The target is a 3-keto-disaccharide hydrolase domain-containing protein from Nitrospira: MLVVFGMSVAGGEPHTFAVQRETQEEKEANLKKQATGGLFHKWTFDKDEINKPPAGFGGRSSDQAQPATWSVQPDETAPSRPNVLAVASSCTGCRQLLLAEGLDYEYPDVTVRFRGGDGAAAIGGIAFGAKDAANFYAGVVDLKGSTVQVIRVVDGREAVLAQAPVKLKPVDWHTLRVQRNTIISKDFIETFVDGTLVLSVEDQTLGLGQVGLLASGNSSLFFDSFHAVPLFSHRPLSAPAAY

The starting design is a 66-residue minibinder: DDDDDDDDDEEEEEEELEELKEIAYELGDEEAKYIFEQFKKLRSKNPKKYKKKMFKNFKKFLLGED

This is the structural model for those sequences.
């Protein structure tokens, strides 16, 4: 259990820690602590309140004066009926994030179903490694502009790490999947659209962070079947310690 | 006692993994199989973290439970 440093015994109060029998709430809190590095988690939105933001997420915007509207809506076309997550964004030149709270992933594999709505644009995707709206990675699809990108934002400075054309019908449900994976001791960010690998780029600039959804521009999008899993790191052992 | 023996733990652990494998493989898609193999690697690297509580977490995930 505590190969991890989550047992804060180095804090100077070793024997005043409450060694308590677990209640149901403590079991759930301990599971979340044990999941530093991520849980296997699905968000279907099916038990969330209609016309409200989904529970367990927090909104972030690179322009806080123009936040997006995120709301759970019924949709008979949903891959995971009955509900979807809708977003309306009208922020010129900004990124709107909806981050899953209380979970951090270092090597996430994150998937979502999505489709375009009736906005002027349909630009959205998956955020990961996110600390806030100024520090995150994302896989971003522009359904109407026919592109997919991997972007990195560090202290508000955005870089496009990779880009490819993609031709998708905005009205159809598509699948976006991003992985941060270790391949032969290097970190790769890989993006799949409808099951096909479309981007692979090496970057190790950011690390542990939250996962979530993204919208940009004057966009309307719908999301469903959002899920994340932690990946095993393939990093080789460091040089032997003093051997 | 009935549950603290290393041999009992190893047998229960193997039965849990086989149960998860059957669930993942009966779902019949390559994603579920891939994710099961990731769970196995994570559990091998950190057995204490990935026993009982993470087993329940992963099983709920495969079955589509919130």
């Amino acid at each position: 259990m505590l190969v991890v440093f989550g047992m804060s015994v180095a804090g100077g109060e070793p024997h005043t820690f409450a060694v308590q029998r677990e209640t149901q709430e403590e079991k759930e809190a301990n599971l979340k602590k044990q999941a530093t590095g991520g849980l296997f988690h699905k968000w279907t939105f099916d038990k969330d309140e209609i016309n409200k933001p989904p529970a367990g997420f927090g909104g972030r915007s690179s322009d806080q004066a123009q936040p997006a509207t995120w709301s759970v809506q019924p949709d008979e076309t949903a891959p995971s009926r009955p509900n979807v997550l809708a977003v309306a964004s009208s922020c010129t030149g900004c990124r709107q994030l909806l981050l899953a709270e209380g979970l951090d992933y270092e090597y996430p594999d994150v998937t979502v179903r999505f489709r375009g709505g009736d906005g002027a644009a349909a630009i959205g995707g998956i955020a990961f490694g996110a600390k806030d709206a100024a520090n995150f990675y994302a896989g971003v699809v522009d359904l109407k502009g026919s592109t997919v990108q991997v972007i990195r934002v560090v202290d508000g400075r955005e870089a496009v790490l990779a880009q490819a054309p993609v031709k998708l019908k905005p009205v159809d449900w598509h699948t976006l999947r991003v992985q941060r994976n270790t391949i032969i001791s290097k970190d790769f960010i890989e993006t799949f659209v409808d099951g096909t690998l479309v981007l692979s780029v090496e970057d190790q600039t950011l690390g542990l962070g939250q996962v979530g959804l993204l919208a940009s521009g004057n966009s309307s999008l719908f999301f469903d079947s959002f899920h994340a899993v932690p990946l095993f790191s393939h990093r080789p052992l460091s040089a032997p310690a003093a051997y | 006692d009935d549950d603290d023996d290393d041999d009992d733990d190893e047998e229960e652990e193997e039965e849990e993994l086989e149960e998860l494998k059957e669930i993942a493989y009966e779902l019949g898609d390559e994603e579920a199989k891939y994710i099961f193999e990731q769970f196995k690697k994570l559990r091998s690297k950190n057995p204490k973290k990935y026993k009982k509580k993470m087993f329940k977490n992963f099983k709920k995930f495969l079955l589509g439970e919130d």

The site combines a target loop, Leu39 to Lys42, with the strand from His227 to Pro230 and the following Leu231 and Phe232. The binder's second helix lies against target Phe40 and Val229 to Phe232, while its third helix covers the loop and reaches His227 and Val229. All the complexes are modeled, so both structures and binding outcomes are predictions rather than measurements. Each variant is made from, and compared with, the working design, meaning the best so far.

## Gly64 to Pro, Asp66 to Gln

In the binder's tail, Gly64 grazes target Lys42 and Asp66 hydrogen-bonds to target Thr44. The variant is predicted to bind better and becomes the working design. Neither new residue makes much contact, but the pose shifts: binder Lys45 and Glu65 hydrogen-bond to the target's Ser233 backbone and Thr44 respectively, and binder Tyr50 meets target Ala35. The benefit may therefore be indirect.

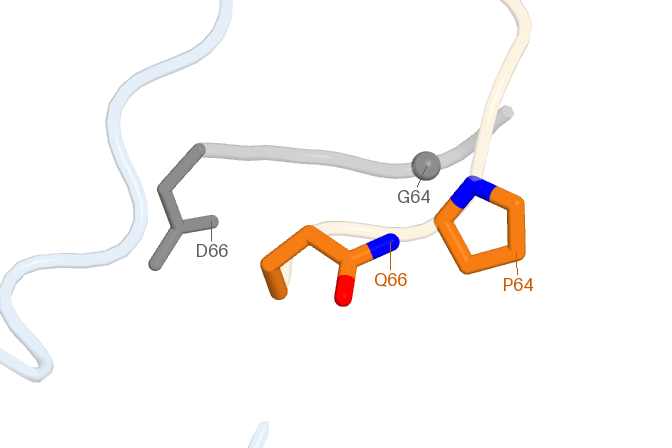
Gly64 to Pro and Asp66 to Gln, with old side chains gray and new ones orange; target residues, blue elsewhere, are too distant to draw. Each close-up shows one of several predicted models, with close polar atoms joined by dashes; the text goes by what most predictions agree on, which may be fewer bonds.

## Met54 to Ile, Asn57 to Tyr

On the third helix, Met54 touches target Tyr243, while Asn57 rests against target Phe40 and hydrogen-bonds to its backbone. Predicted affinity decreases sharply, and the binder cannot be placed reliably. Losing that bond or adding a beta-branched residue to the helix could be responsible.

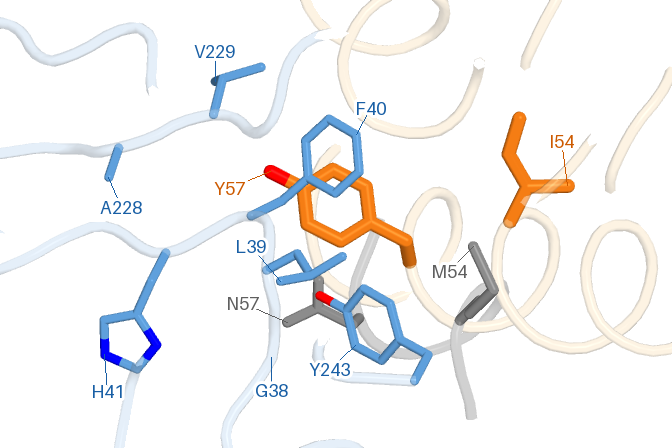
Met54 to Ile and Asn57 to Tyr, near target Leu39, Phe40 and Tyr243.

## Phe58 to Tyr

Binder Phe58 lies against target Phe40. Adding a hydroxyl is predicted to be very harmful, leaving no dependable pose. The polar group may be buried without a partner.

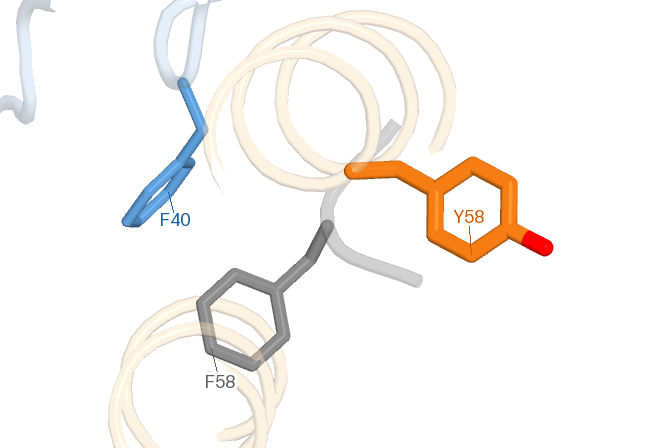
Phe58 to Tyr beside target Phe40.

## Gln38 to Asn

From the second helix, Gln38 touches target Leu231 and hydrogen-bonds to the Phe232 backbone. This variant is predicted to bind more tightly, and the edit is kept. In a shifted pose, Asn38 retains both contacts and adds a bond to the target's Pro230 backbone, suggesting that the shorter amide fits this stretch better. Binder Glu31 also meets target Arg177, while binder Glu65 releases target Thr44.

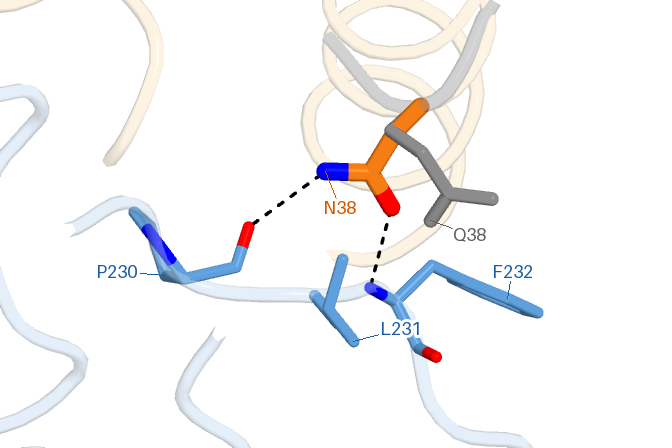
Gln38 to Asn with target Pro230, Leu231 and Phe232.

## Phe61 to Trp

Binder Phe61, on the third helix, nestles among target Phe40, His41, Lys42, His227 and Val229, its backbone hydrogen-bonded to Lys42. The variant is expected to be a far weaker binder. No reliable pose emerges, perhaps because the indole is too large for this niche.

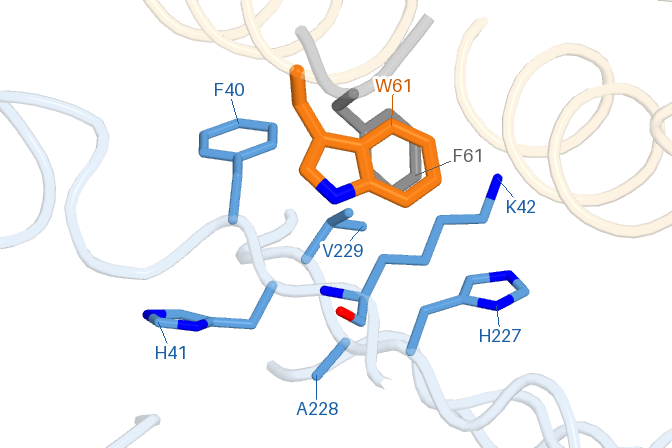
Phe61 to Trp among target Phe40, His41, His227 and Val229.

## Pro64 to Asp

Binder Pro64 has no persistent target contact. Predicted affinity increases, and Asp64 joins the working design. It forms a salt bridge with target Lys42, which plausibly outweighs the lost contact between binder Glu31 and target Arg177.

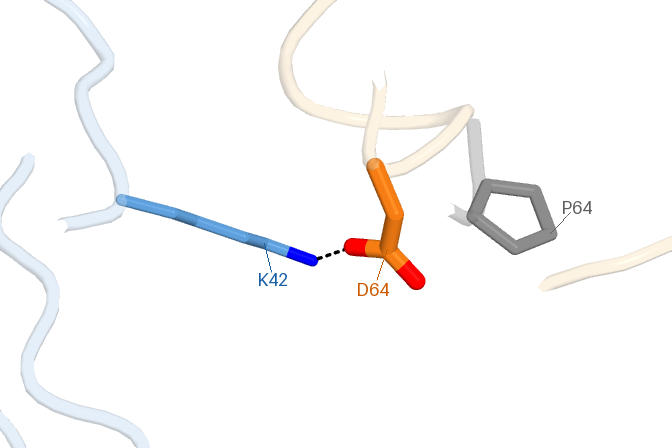
Pro64 to Asp beside target Lys42.

## Tyr34 to Phe

Tyr34, on the second helix, leans on target Leu231. Removing its hydroxyl is predicted to be harmless but brings no gain, so Tyr stays. Phe makes the same contact, which apparently needs no hydroxyl.

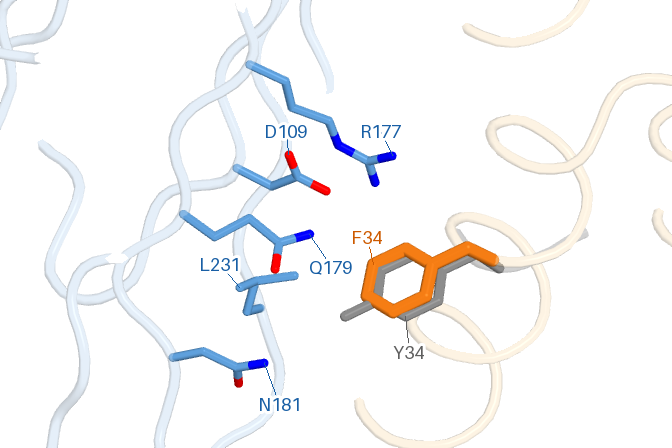
Tyr34 to Phe near target Arg177, Gln179 and Leu231.

## Asn38 to Phe, Phe61 to Leu

Binder Asn38 bonds to the target backbone at Pro230 and Phe232, and binder Phe61 fills the niche between loop and strand. The pair is predicted to bind far worse, with no trustworthy placement. Phe cannot make the amide's bonds and Leu offers less surface than the ring, so either edit could explain it.

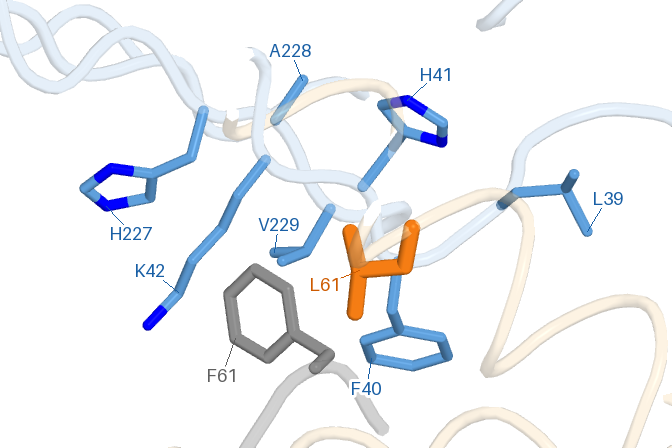
Phe61 to Leu with target Phe40, Lys42, His227 and Val229.

## Phe61 to Glu, Asp64 to Gln

Binder Phe61 occupies its niche while Asp64 pairs with target Lys42. Together the edits are predicted to be very harmful, and no convincing complex forms. Burying a carboxylate is probably costly, and neutralizing the salt bridge may add to that.

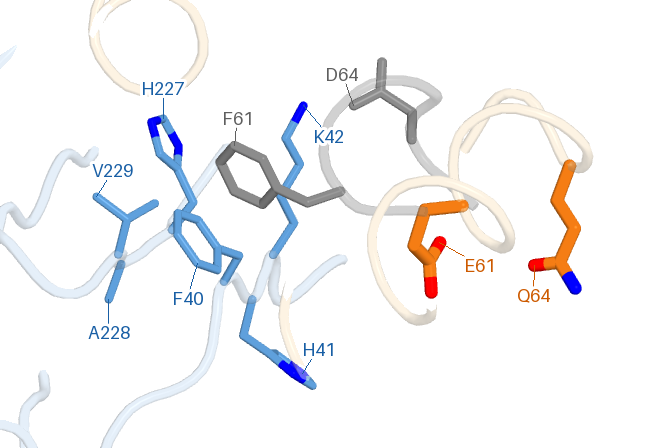
Phe61 to Glu and Asp64 to Gln, near target Phe40, Lys42 and His227.

## Leu42 to Met, Gln66 to Tyr

Binder Leu42 touches target Phe40 and Pro230 to Phe232; binder Gln66 by now hydrogen-bonds to target His41 and the Phe40 backbone. The variant is expected to be a stronger binder, and both edits carry forward. Met42 keeps its predecessor's contacts except Phe40. Tyr66 lies against target His41 and Lys42 and bonds to the Phe40 and Lys42 backbones. That fuller hold on the loop may explain the gain, though neither edit is tested alone.

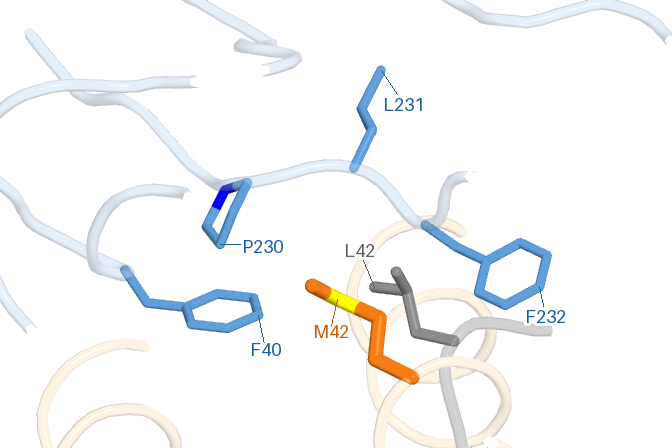
Leu42 to Met with target Phe40, Pro230, Leu231 and Phe232.

## Glu31 to Gln, Tyr50 to Asp

Binder Glu31 hydrogen-bonds to target His227, while Tyr50, in a binder loop, has no lasting contact. This variant is predicted to bind more weakly. Gln31 adds target Thr111 and Arg177, and Asp50 reaches target Ala35 and Thr36. However, the binder shifts: its Met54 and Asn57 leave target Leu39, and Asn57 loses its bond to the target backbone. The new contacts seem a poor exchange.

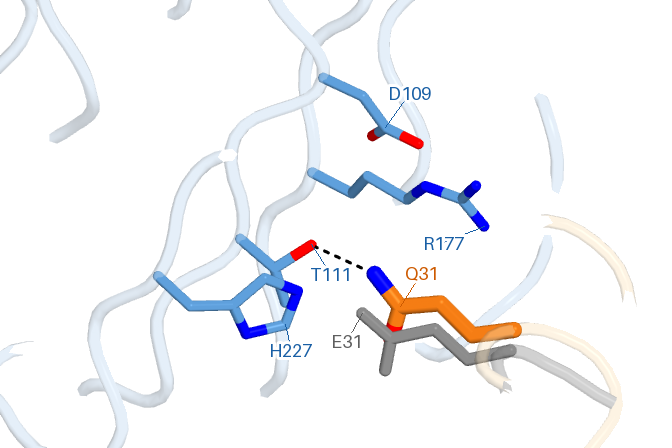
Glu31 to Gln near target Thr111, Arg177 and His227.

## Asn46 to Leu

Asn46 sits in a binder loop without a stable target partner. Predicted affinity decreases greatly. Leu46 finds target Ala35, but the pose moves and the third helix again loses target Leu39 and the Phe40 backbone bond. The new hydrophobic contact may draw the binder out of register.

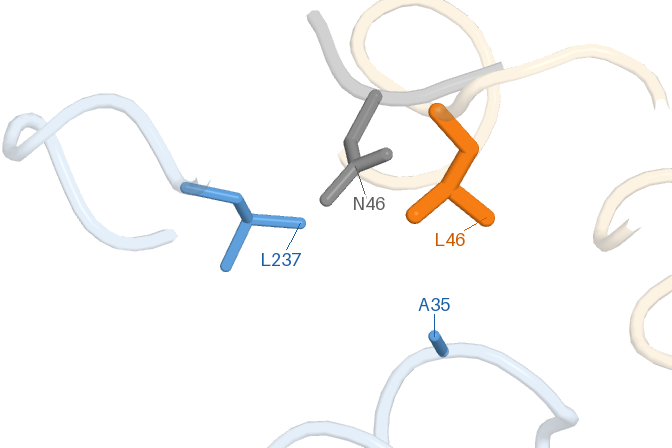
Asn46 to Leu with target Ala35 and Leu237.

## Met42 to Phe, Phe61 to Ser

Binder Met42 covers target Pro230 to Phe232, and binder Phe61 bridges loop and strand. The variant is predicted to bind far more weakly, and its placement is uncertain. Ser would leave the niche largely empty, although the bulkier Phe42 could contribute.

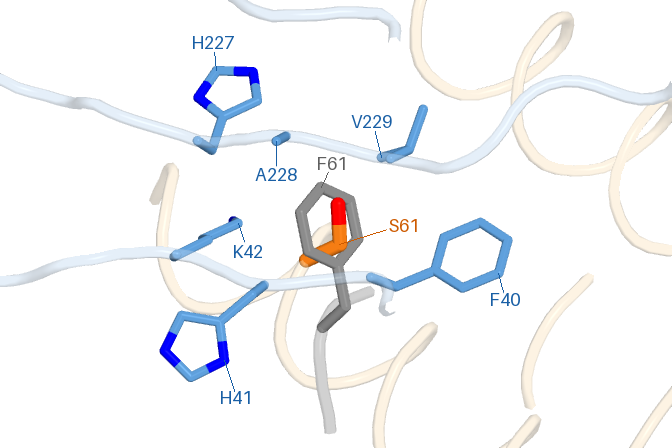
Phe61 to Ser among target Phe40, His41, His227 and Val229.

## Asn38 to Asp, Met42 to Gly

Both binder residues engage target Pro230 to Phe232. The edits are predicted to be harmful. In a shifted pose, Asp38 gains bonds to target Ser233 but loses the one to Pro230, as might follow from removing the amide's donor. Gly42 hardly reaches the target, and binder Lys41 and Lys45 leave target Phe232, so thinner packing probably matters too.

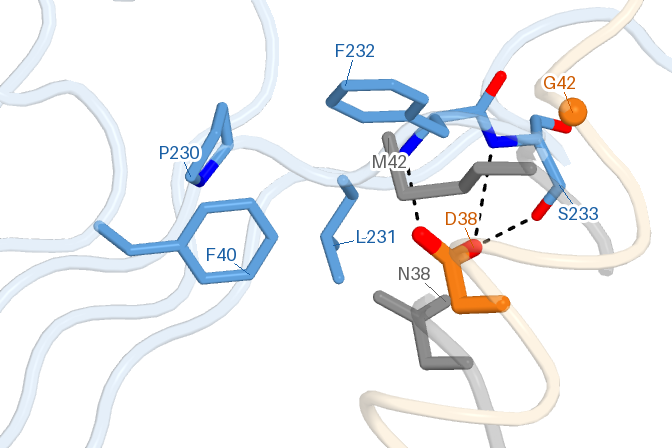
Asn38 to Asp and Met42 to Gly along target Pro230 to Ser233.

## Glu31 to Gln, Tyr34 to Asp

Binder Glu31 bonds to target His227, and binder Tyr34 touches target Leu231. Predicted affinity is essentially unchanged, and neither edit is kept. Gln31 again adds target Thr111 and Arg177, while Asp34 gives up Leu231. Gain and loss may cancel, or both may be small.

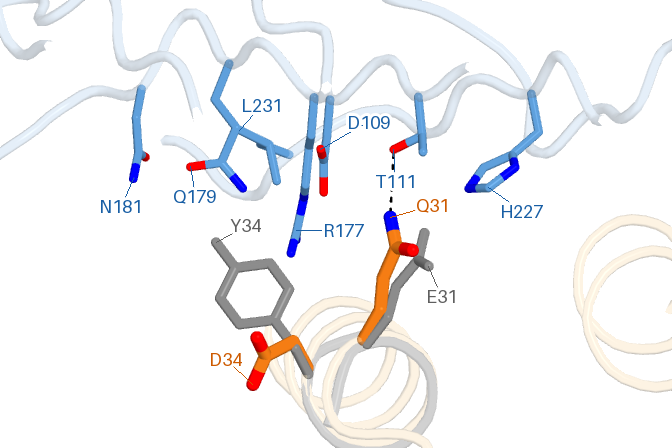
Glu31 to Gln and Tyr34 to Asp, near target Thr111, Arg177, His227 and Leu231.

## Met54 to Leu

Binder Met54 now rests on target Leu39. With Leu, the design is predicted to bind much worse. The new side chain holds no consistent contact, the pose shifts, and binder Tyr66 loses its bond to the target's Lys42 backbone. Methionine's reach and flexibility may be needed here.

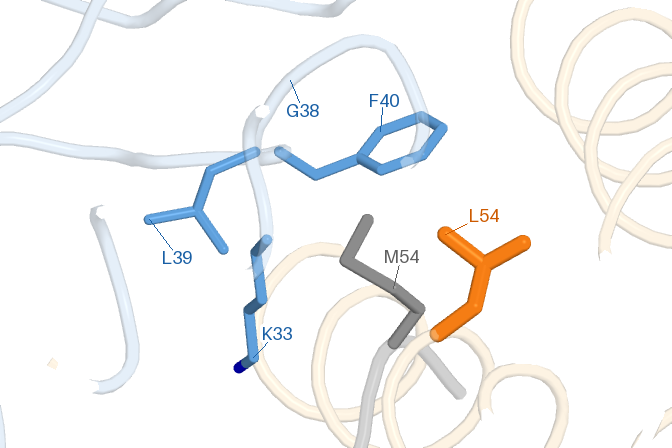
Met54 to Leu beside target Gly38, Leu39 and Phe40.

## Phe58 to Ile

The ring of binder Phe58 meets target Phe40. This edit is predicted to be strongly harmful. Ile still touches Phe40, but the binder moves, its Ile35 losing target Val229 and its Asn38 losing target Pro230 and Leu231. The ring's shape seems to help seat both helices.

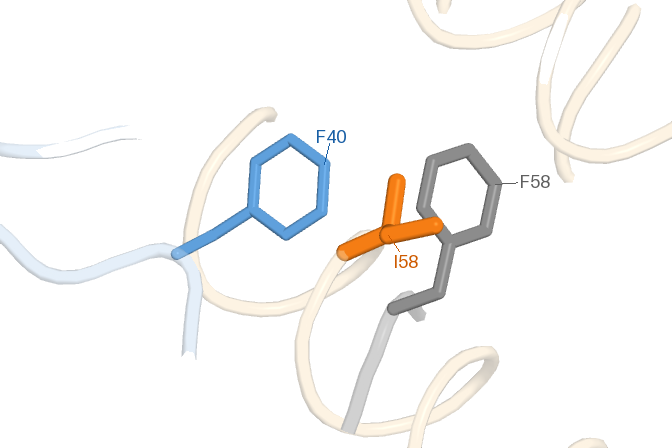
Phe58 to Ile beside target Phe40.

## Phe61 to Ile

Binder Phe61 contacts target Phe40 to Lys42, His227 and Val229. The variant is expected to be a much weaker binder and has no well-defined pose. Hydrophobicity alone appears insufficient without the flat ring.

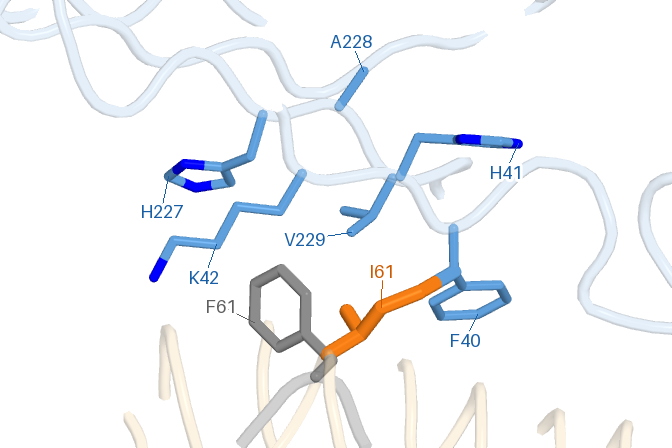
Phe61 to Ile among target Phe40, Lys42, His227 and Val229.

## What the target wants

The best design overall comes from the Leu42 to Met, Gln66 to Tyr variant: DDDDDDDDDEEEEEEELEELKEIAYELGDEEAKYIFENFKKMRSKNPKKYKKKMFKNFKKFLLDEY

It differs from the start by Gln38 to Asn, Leu42 to Met, Gly64 to Asp and Asp66 to Tyr. It is predicted to bind far more tightly, with a confidently modeled interface.

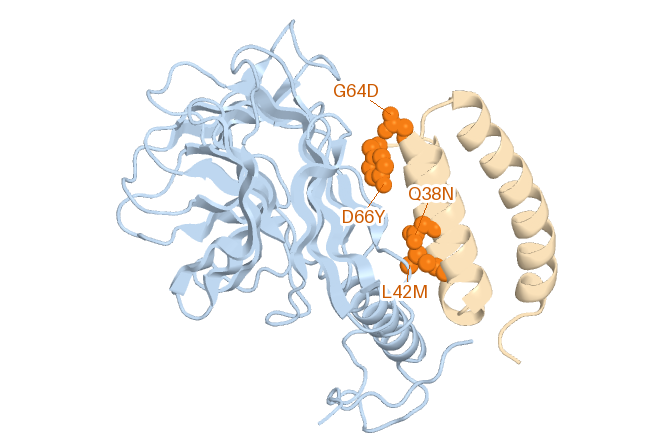
The final complex, with target pale blue, binder pale orange and side chains that differ from the start as orange spheres.

The predictions favor a closely fitted hydrophobic core around target Leu39, Phe40 and Val229, built from binder Met54, Phe58 and Phe61, with the unedited Ile35 and Phe39 alongside. Around it, they favor a short amide at binder position 38 for the target's Pro230 and Phe232 backbones, and an acid at 64 for target Lys42. Binder Met42 and Tyr66 are favored as a pair, while position 34 appears tolerant.

They disfavor even conservative replacements at 54, 58 and 61, and removing the amide at 38 together with the side chain at 42. They also disfavor reaching toward target Ala35 when that costs the third helix its hold on target Leu39 and the Phe40 backbone.